The target is the [NiFe]-hydrogenase assembly chaperone HybE, from Betaproteobacteria.

Target sequence: MHAENPAARIKAVFRRIHVERMAGLPLLNPALEVAAVGFSRHSDDWRGVLVTPWGINLLLLPAVEDWPVPPPLERAFRQYPAGSFAFLPNHEEGLGDYLACPLISDMKPFADQETALATARACLIALDIAPGQTPADAPGAPDSLERRRFLLRGMKE

Starting binder: RKFKSKEDFEKFKEEFKKENPKFGDEFFDLPLNNASFYPKFDDEDDKSGLYHFIYVVMTVIAELLQ

Modelled complex:
């Protein structure tokens, strides 16, 4: 259970994993680094996107004490406006139990961190947009400048 | 925008690539290859939700990087 936003702890734990377990592996994109993107509270979950040199994953961490974790290899589901997302249980020393939904597992096409971060932010925004909508489909928001401001606000605390 | 079929989505991808030439072809295929927000327990043939998710992701990336 995390009483405060776990983003810094997530980043620290995954930077350690990068150095200790992942360094030198051929699937790793050396132009990228670990980043914890847009973590905020969603009901009983801390929800955000983890960028690493080996993947982009949607993560859920416990924001409450009684936070169900399924057995290994069994899926837990969350319903968001975009659809039903399946998560697998994970555990890491220094972080505890969490749920992960893989979003992107081939990171080689990313030329730089800026593009990987933009992708992570886009995924997070897209979770809350229902089929048949765009970010600017809300009544009274046709301007591309207004759409950009809305998108940036949605990603920022 | 809704997508009724894979062909409909592929047309959107081609239009998007023409309008955003600074992104390589491999980049635009990434979200499709790795998005795994699944499953609806009785309708694995209906990928319209996945296509819409990827459409939004691609659109937002273009807005953020322009």
């Amino acid at each position: 259970m995390h009483a405060e936003n776990p983003a810094a702890r997530i980043k620290a734990v995954f930077r350690r994993i990068h150095v200790e377990r992942m360094a030198g592996l051929p699937l790793l994109n050396p132009a990228l680094e670990v980043a914890a993107v847009g973590f905020s509270r969603h009901s009983d979950d801390w929800r955000g996107v983890l960028v690493t040199p080996w993947g982009i994953n949607l993560l859920l961490l416990p924001a409450v004490e009684d936070w169900p974790v399924p057995p290994p290899l069994e899926r837990a589901f969350r319903q968001y406006p975009a659809g039903s997302f399946a998560f697998l249980p994970n555990h890491e020393e220094g972080l505890g139990d969490y749920l992960a939904c893989p979003l992107i597992s081939d990171m080689k096409p990313f030329a730089d961190q800026e593009t990987a971060l933009a992708t992570a932010r886009a995924c997070l925004i897209a979770l809350d947009i229902a089929p048949g909508q765009t970010p600017a489909d809300a009544p009274g928001a046709p301007d591309s400048l207004e759409r950009r401001r809305f998108l940036l606000r949605g990603m920022k605390e | 925008r809704k997508f009724k079929s894979k062909e409909d989505f592929e047309k959107f991808k081609e239009e998007f690539k023409k309008e955003n030439p600074k992104f390589g072809d491999e980049f635009f295929d990434l979200p499709l290859n790795n998005a795994s927000f699944y499953p609806k327990f009785d309708d694995e043939d209906d990928k319209s939700g996945l296509y819409h998710f990827i459409y939004v992701v691609m659109t937002v990336i273009a807005e953020l990087l322009q």

Nothing here was measured: every structure and every change in binding is a model's prediction.

## Round 1: Y38→L

We begin in the binder's helix 2 with Y38→L. The tyrosine only grazes the target's R75, F77, S84 and A86. The modelled interaction is essentially unchanged, so we keep the starting design. Leucine just brushes target L103, apparently trading one marginal contact for another.

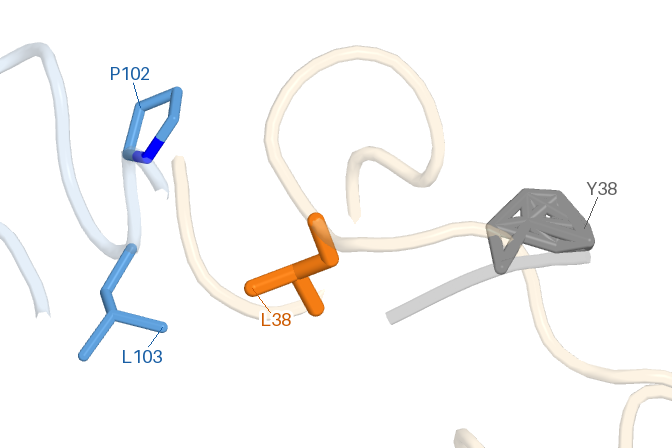
Y38→L near target P102 and L103, with the old binder laid onto the new pose; in close-ups the old side chain is gray, the new one orange and the target blue. The close-ups each come from a single predicted structure, whose polar contacts are dashed; the text counts only contacts that most of the models share.

## Round 2: L30→I

L30→I alters a helix 2 leucine resting on the target's P109 and F110. Again the modelled interaction holds level, and the substitution is set aside. Isoleucine keeps both contacts and adds target I104, suggesting that either hydrophobic shape fits.

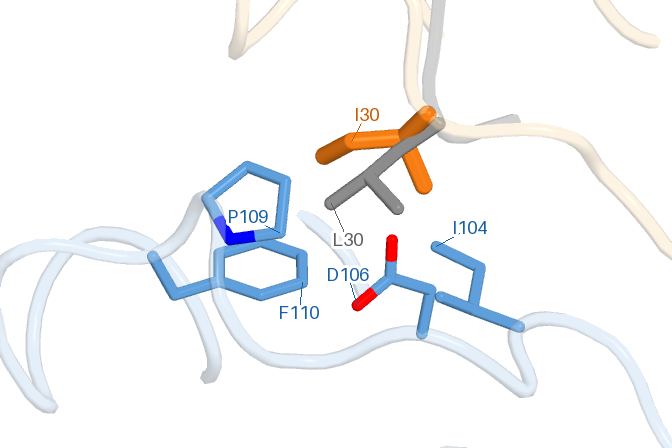
L30→I with target I104, D106, P109 and F110.

## Round 3: N33→K and G49→R

Now we pair N33→K in helix 2 with G49→R in helix 3. Neither old residue has a steady target contact. The modelled interaction gets stronger, and both substitutions enter the best design so far.

K33 still has no steady partner, while R49 lightly touches target A82, G83 and P131. Binder N34 now lies against target L103 and hydrogen-bonds to its backbone. That may help, but we cannot credit either substitution alone.

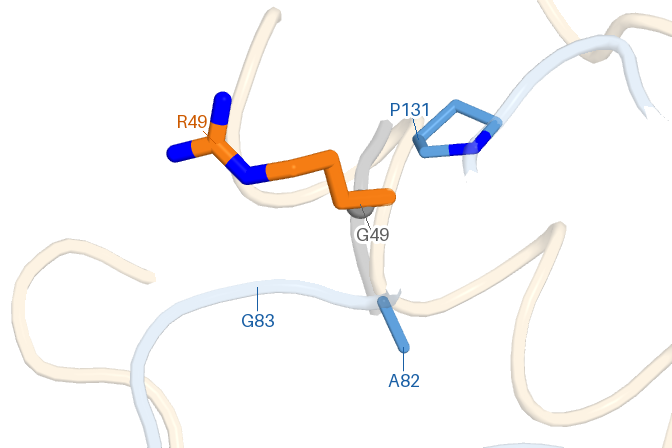
G49→R with target A82, G83 and P131.

## Round 4: L65→A

Near the end of helix 3, L65→A shortens a leucine that sits against the target's helical E114, T115 and A118. The modelled interaction becomes much weaker. Alanine loses all three contacts, so the leucine's nonpolar bulk probably anchors this end of the helix.

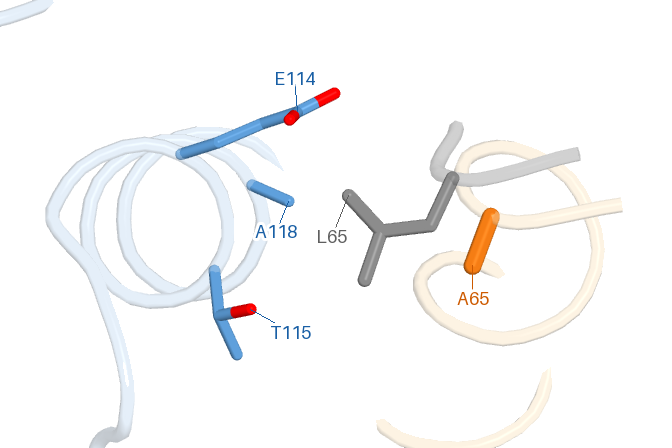
L65→A with target E114, T115 and A118.

## Round 5: L30→A and F37→A

L30→A and F37→A both fall in helix 2. In the best design so far, L30 touches target I104, D106, P109 and F110. F37 covers target F85, C101 and L103 and makes a backbone hydrogen bond with A86.

Together they weaken the modelled interaction. A30 retains only I104, and A37 has only faint contacts. Lost hydrophobic packing is the likely cause, though we cannot apportion it.

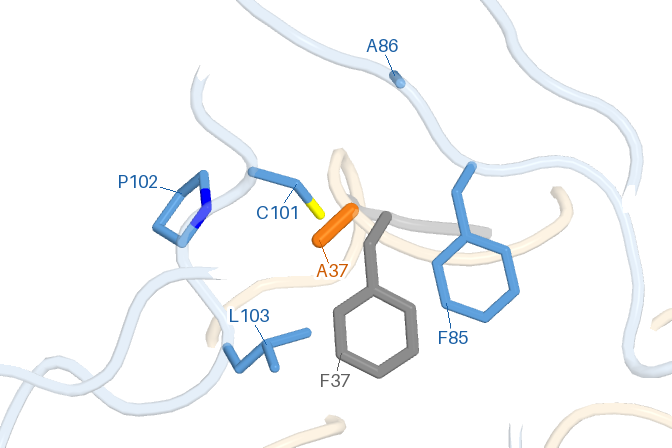
F37→A with target F85, A86, C101, P102 and L103.

## Round 6: F27→V

F27→V replaces a helix 2 ring lying against the target's F110 and T115. The result is a weaker modelled interaction. Valine hardly reaches T115 and loses F110, so being hydrophobic seems insufficient without the ring's reach.

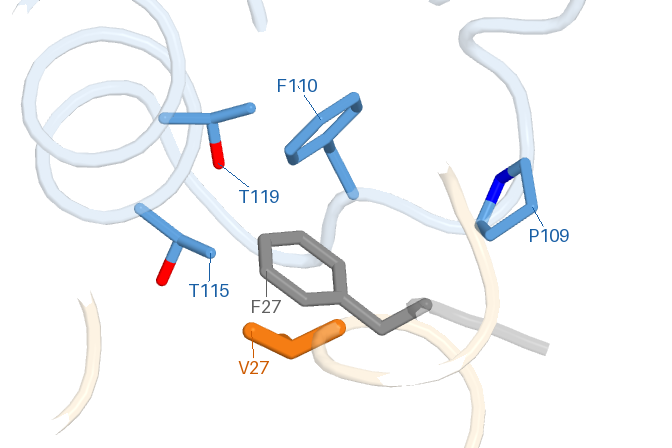
F27→V with target P109, F110, T115 and T119.

## Round 7: F37→S and H52→W

F37→S revisits the ring on target F85, C101 and L103. It comes with H52→W in helix 3, where histidine touches target P131 and hydrogen-bonds to the backbone of Q133.

The modelled interaction weakens sharply, and the pose shifts. Serine keeps only the backbone bond to target A86. Tryptophan contacts target A130, P131 and G132, bonding to the backbone of A130 instead of Q133. Lost packing at 37, added bulk at 52, or both could be responsible.

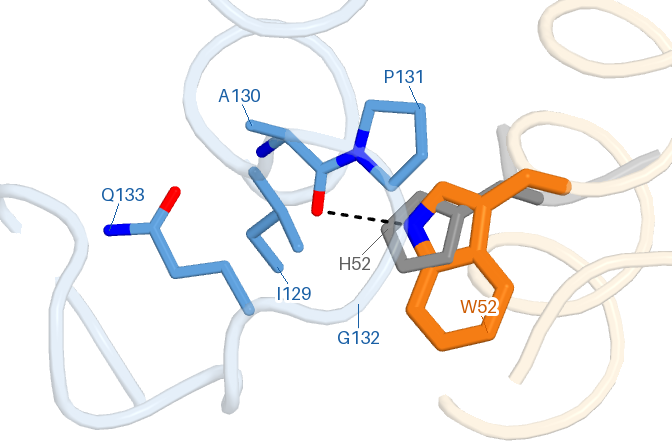
H52→W with target I129, A130, P131, G132 and Q133.

## Round 8: E26→A and E63→I

E26→A and E63→I remove two binder charges. E26, in helix 2, leans on target P109, while E63, in helix 3, forms a salt bridge with target R148.

Here the modelled interaction gets weaker. Alanine scarcely meets P109. Isoleucine touches R148 and hydrogen-bonds to it through the backbone, but cannot pair with its charge. Either loss might matter.

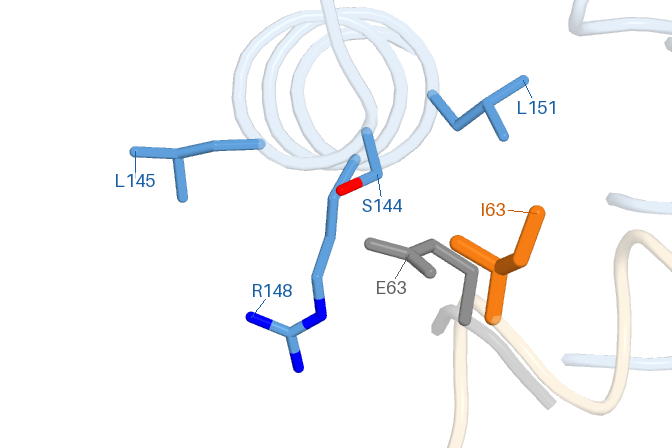
E63→I with target S144, L145, R148 and L151.

## Round 9: H52→F and L65→E

In helix 3, H52→F replaces the histidine bonded to target Q133, and L65→E replaces the leucine on target E114, T115 and A118.

The modelled interaction is far weaker, and no pose is reliable enough to read contacts from. Chemistry offers two guesses: phenylalanine cannot make histidine's hydrogen bond, and glutamate would bring negative charge beside target E114.

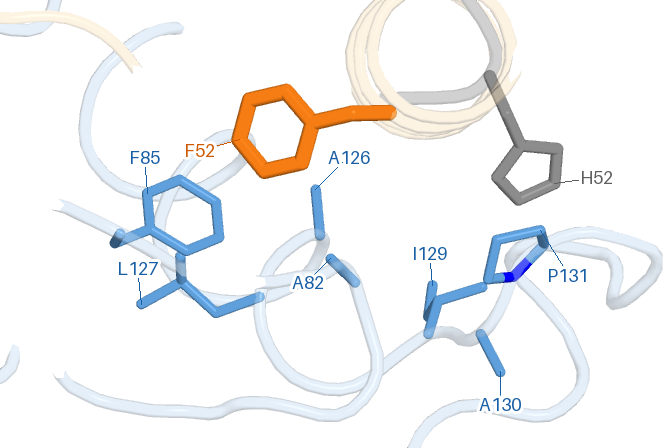
H52→F laid onto the earlier design's pose, with target A82, F85, A126, L127, I129, A130 and P131.

## Round 10: R1→Q

R1→Q changes the binder's first residue, in a loop that skims target G132. There is no real change in the modelled interaction, and we keep arginine. Glutamine only brushes target G132, Q133 and T134, so this position probably contributes little.

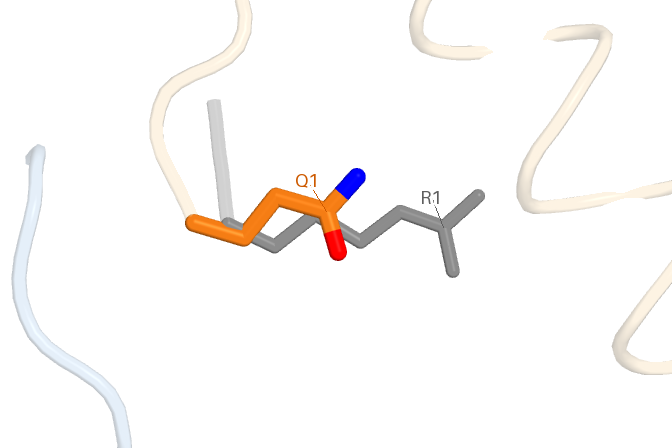
R1→Q, with no target residue close enough to be drawn.

## Round 11: T59→F

T59→F enlarges a helix 3 residue in light contact with target P135. The modelled interaction comes out weaker. The ring does settle against P135, but binder L30 loses target P109, and binder N34 loses its hold on target L103. The extra bulk may disturb how the rest of the binder sits.

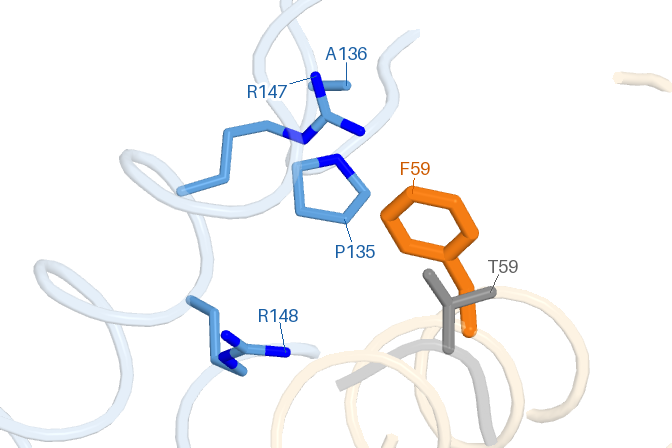
T59→F with target P135, A136, R147 and R148.

## Round 12: V56→A

V56→A trims a helix 3 valine nestled among the target's A126, I129 and P135. This weakens the modelled interaction. Alanine keeps the first two but loses P135, probably leaving this nonpolar patch underfilled.

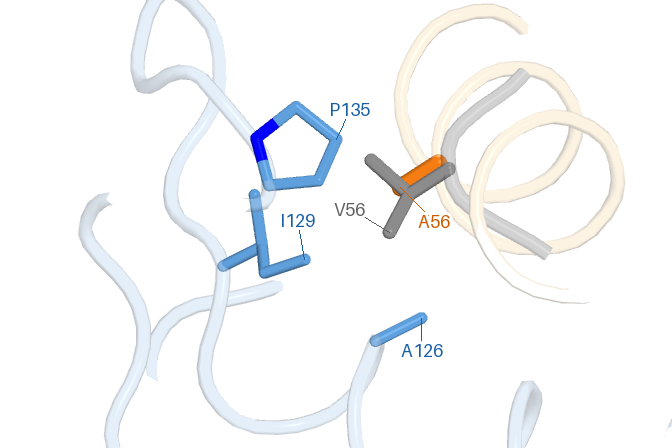
V56→A with target A126, I129 and P135.

## Round 13: P39→M

In the loop after helix 2, P39→M replaces a proline resting on target S84. The modelled interaction gets much stronger, and M39 joins K33 and R49 in the best design so far.

Methionine lies against target F85. Binder Y38 now touches target P102 and makes the backbone hydrogen bond with A86 that F37 made before. Binder N34 switches its hydrogen bond from the backbone of target L103 to that of P102. Removing proline's rigid ring plausibly lets this segment realign along the target's strand, while methionine adds hydrophobic contact.

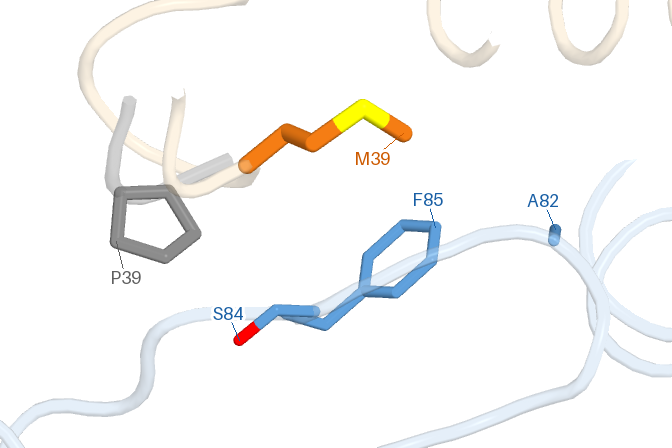
P39→M with target A82, S84 and F85, the old binder laid onto the new pose.

## Round 14: F53→V and T59→F

F53→V and T59→F both sit in helix 3, where F53 contacts target F85 and A126, and T59 now rests on target P135.

We get a much weaker modelled interaction. Valine loses F85 and only grazes target A82 and A126, while F59 finds no steady partner. T59→F was already unfavorable in round 11, so the lost ring at 53 may be only part of the reason.

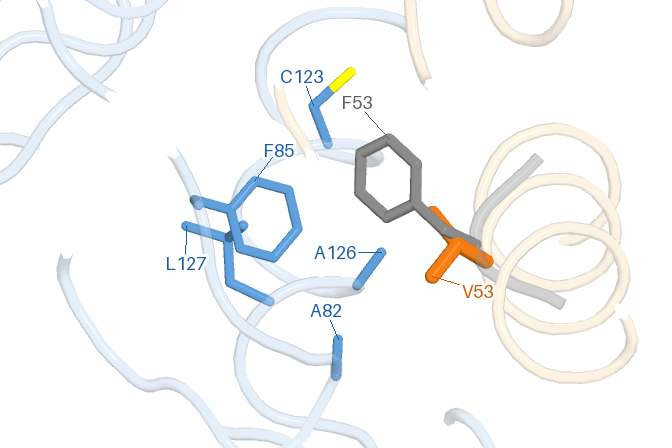
F53→V with target A82, F85, C123, A126 and L127.

## Round 15: N34→S and V56→S

Next come N34→S and V56→S. N34, in helix 2, touches target L103 and hydrogen-bonds to S105 and the backbone of P102. V56 meets target A126, I129 and P135.

The modelled interaction falls off steeply. S34 loses both hydrogen bonds, and S56 keeps only A126. Serine is probably too short at 34 and too small and polar at 56, though the effects are not separated.

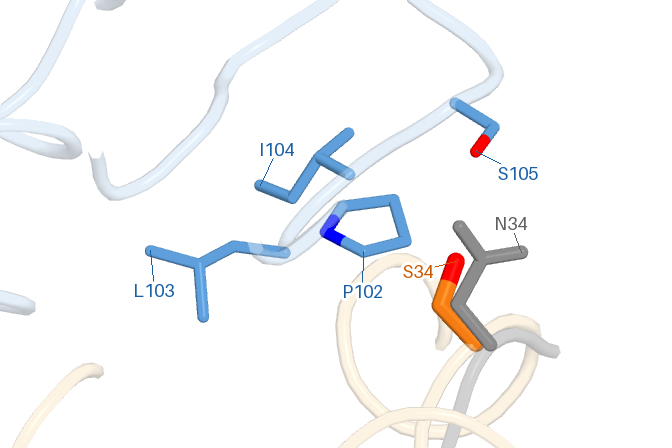
N34→S with target P102, L103, I104 and S105.

## Round 16: Y38→R and H52→F

Y38→R is paired with H52→F. Y38 now covers target F85, C101, P102 and L103, besides bonding to A86. H52 touches target I129 and P131 and bonds to the backbone of Q133.

The pair makes the modelled interaction far weaker, and the pose moves. Arginine has no steady contact, likely because its charge suits this hydrophobic patch poorly. Phenylalanine lies against target I129, A130 and P131 without the hydrogen bond, which may also contribute.

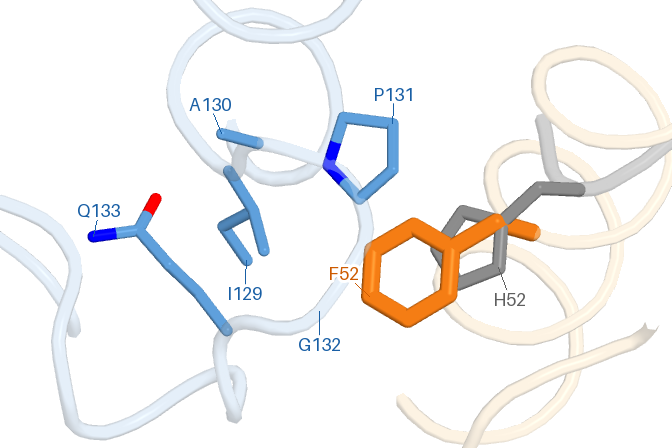
H52→F with target I129, A130, P131, G132 and Q133.

## Round 17: Y55→R

Y55→R replaces a helix 3 tyrosine that only skims target Q133 and T134. The modelled interaction gets much weaker. Arginine makes no steady contact, binder K2 loses target G132, and binder H52 loses its bond to Q133. Tyrosine's own light contacts do not explain so large a drop; perhaps it holds its neighbors in place.

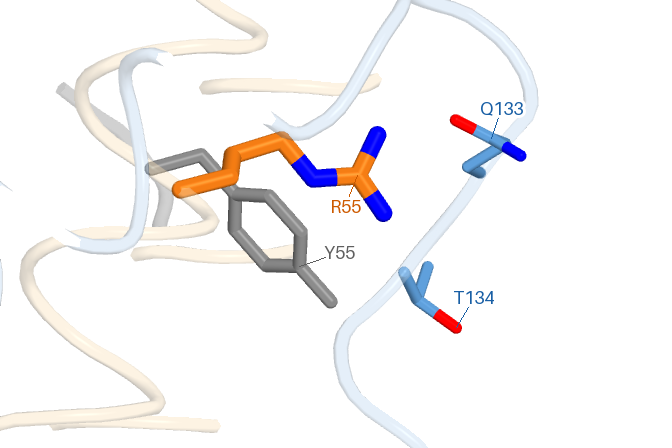
Y55→R with target Q133 and T134.

## What this target wants

The best design overall carries N33→K, P39→M and G49→R. Its modelled interaction is much stronger than at the start, and its interface is confidently predicted.

Final binder: RKFKSKEDFEKFKEEFKKENPKFGDEFFDLPLKNASFYMKFDDEDDKSRLYHFIYVVMTVIAELLQ

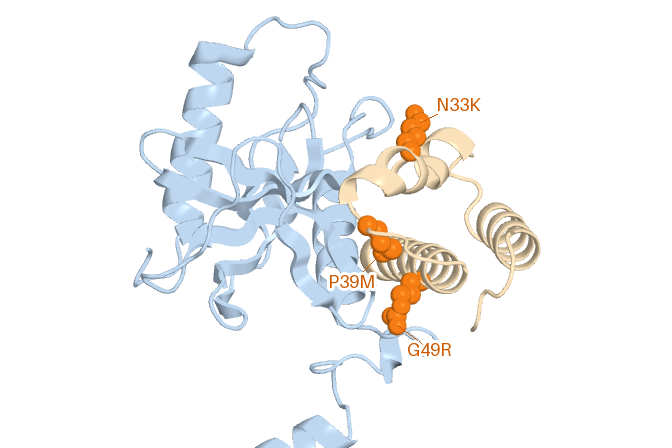
The final complex, with the target pale blue, the binder pale orange and the side chains that differ from the start as orange spheres.

The predictions favor full-sized hydrophobic side chains along the binder's helix 3: L65 against target E114, T115 and A118, V56 against A126, I129 and P135, and probably F53 against F85. Binder V57, V60, I61 and L64 complete that face but were never varied.

On helix 2, they favor F27's ring against target F110, with leucine or isoleucine at 30. Methionine is preferred to proline at 39, where the realigned segment puts binder Y38 on the patch around target F85 and L103.

Polar contacts surround this core. Binder N34 bonds to target P102 and S105, H52 to Q133, and R49 to P81, while K33 forms a salt bridge with D106. All were tested only in paired substitutions, so their individual worth is uncertain.

Finally, the predictions argue against shrinking 27, 56 or 65, placing phenylalanine at 59, or swapping Y55 for arginine. More tentatively, they disfavor charges on the hydrophobic patches and replacements for H52 that give up its bond to target Q133.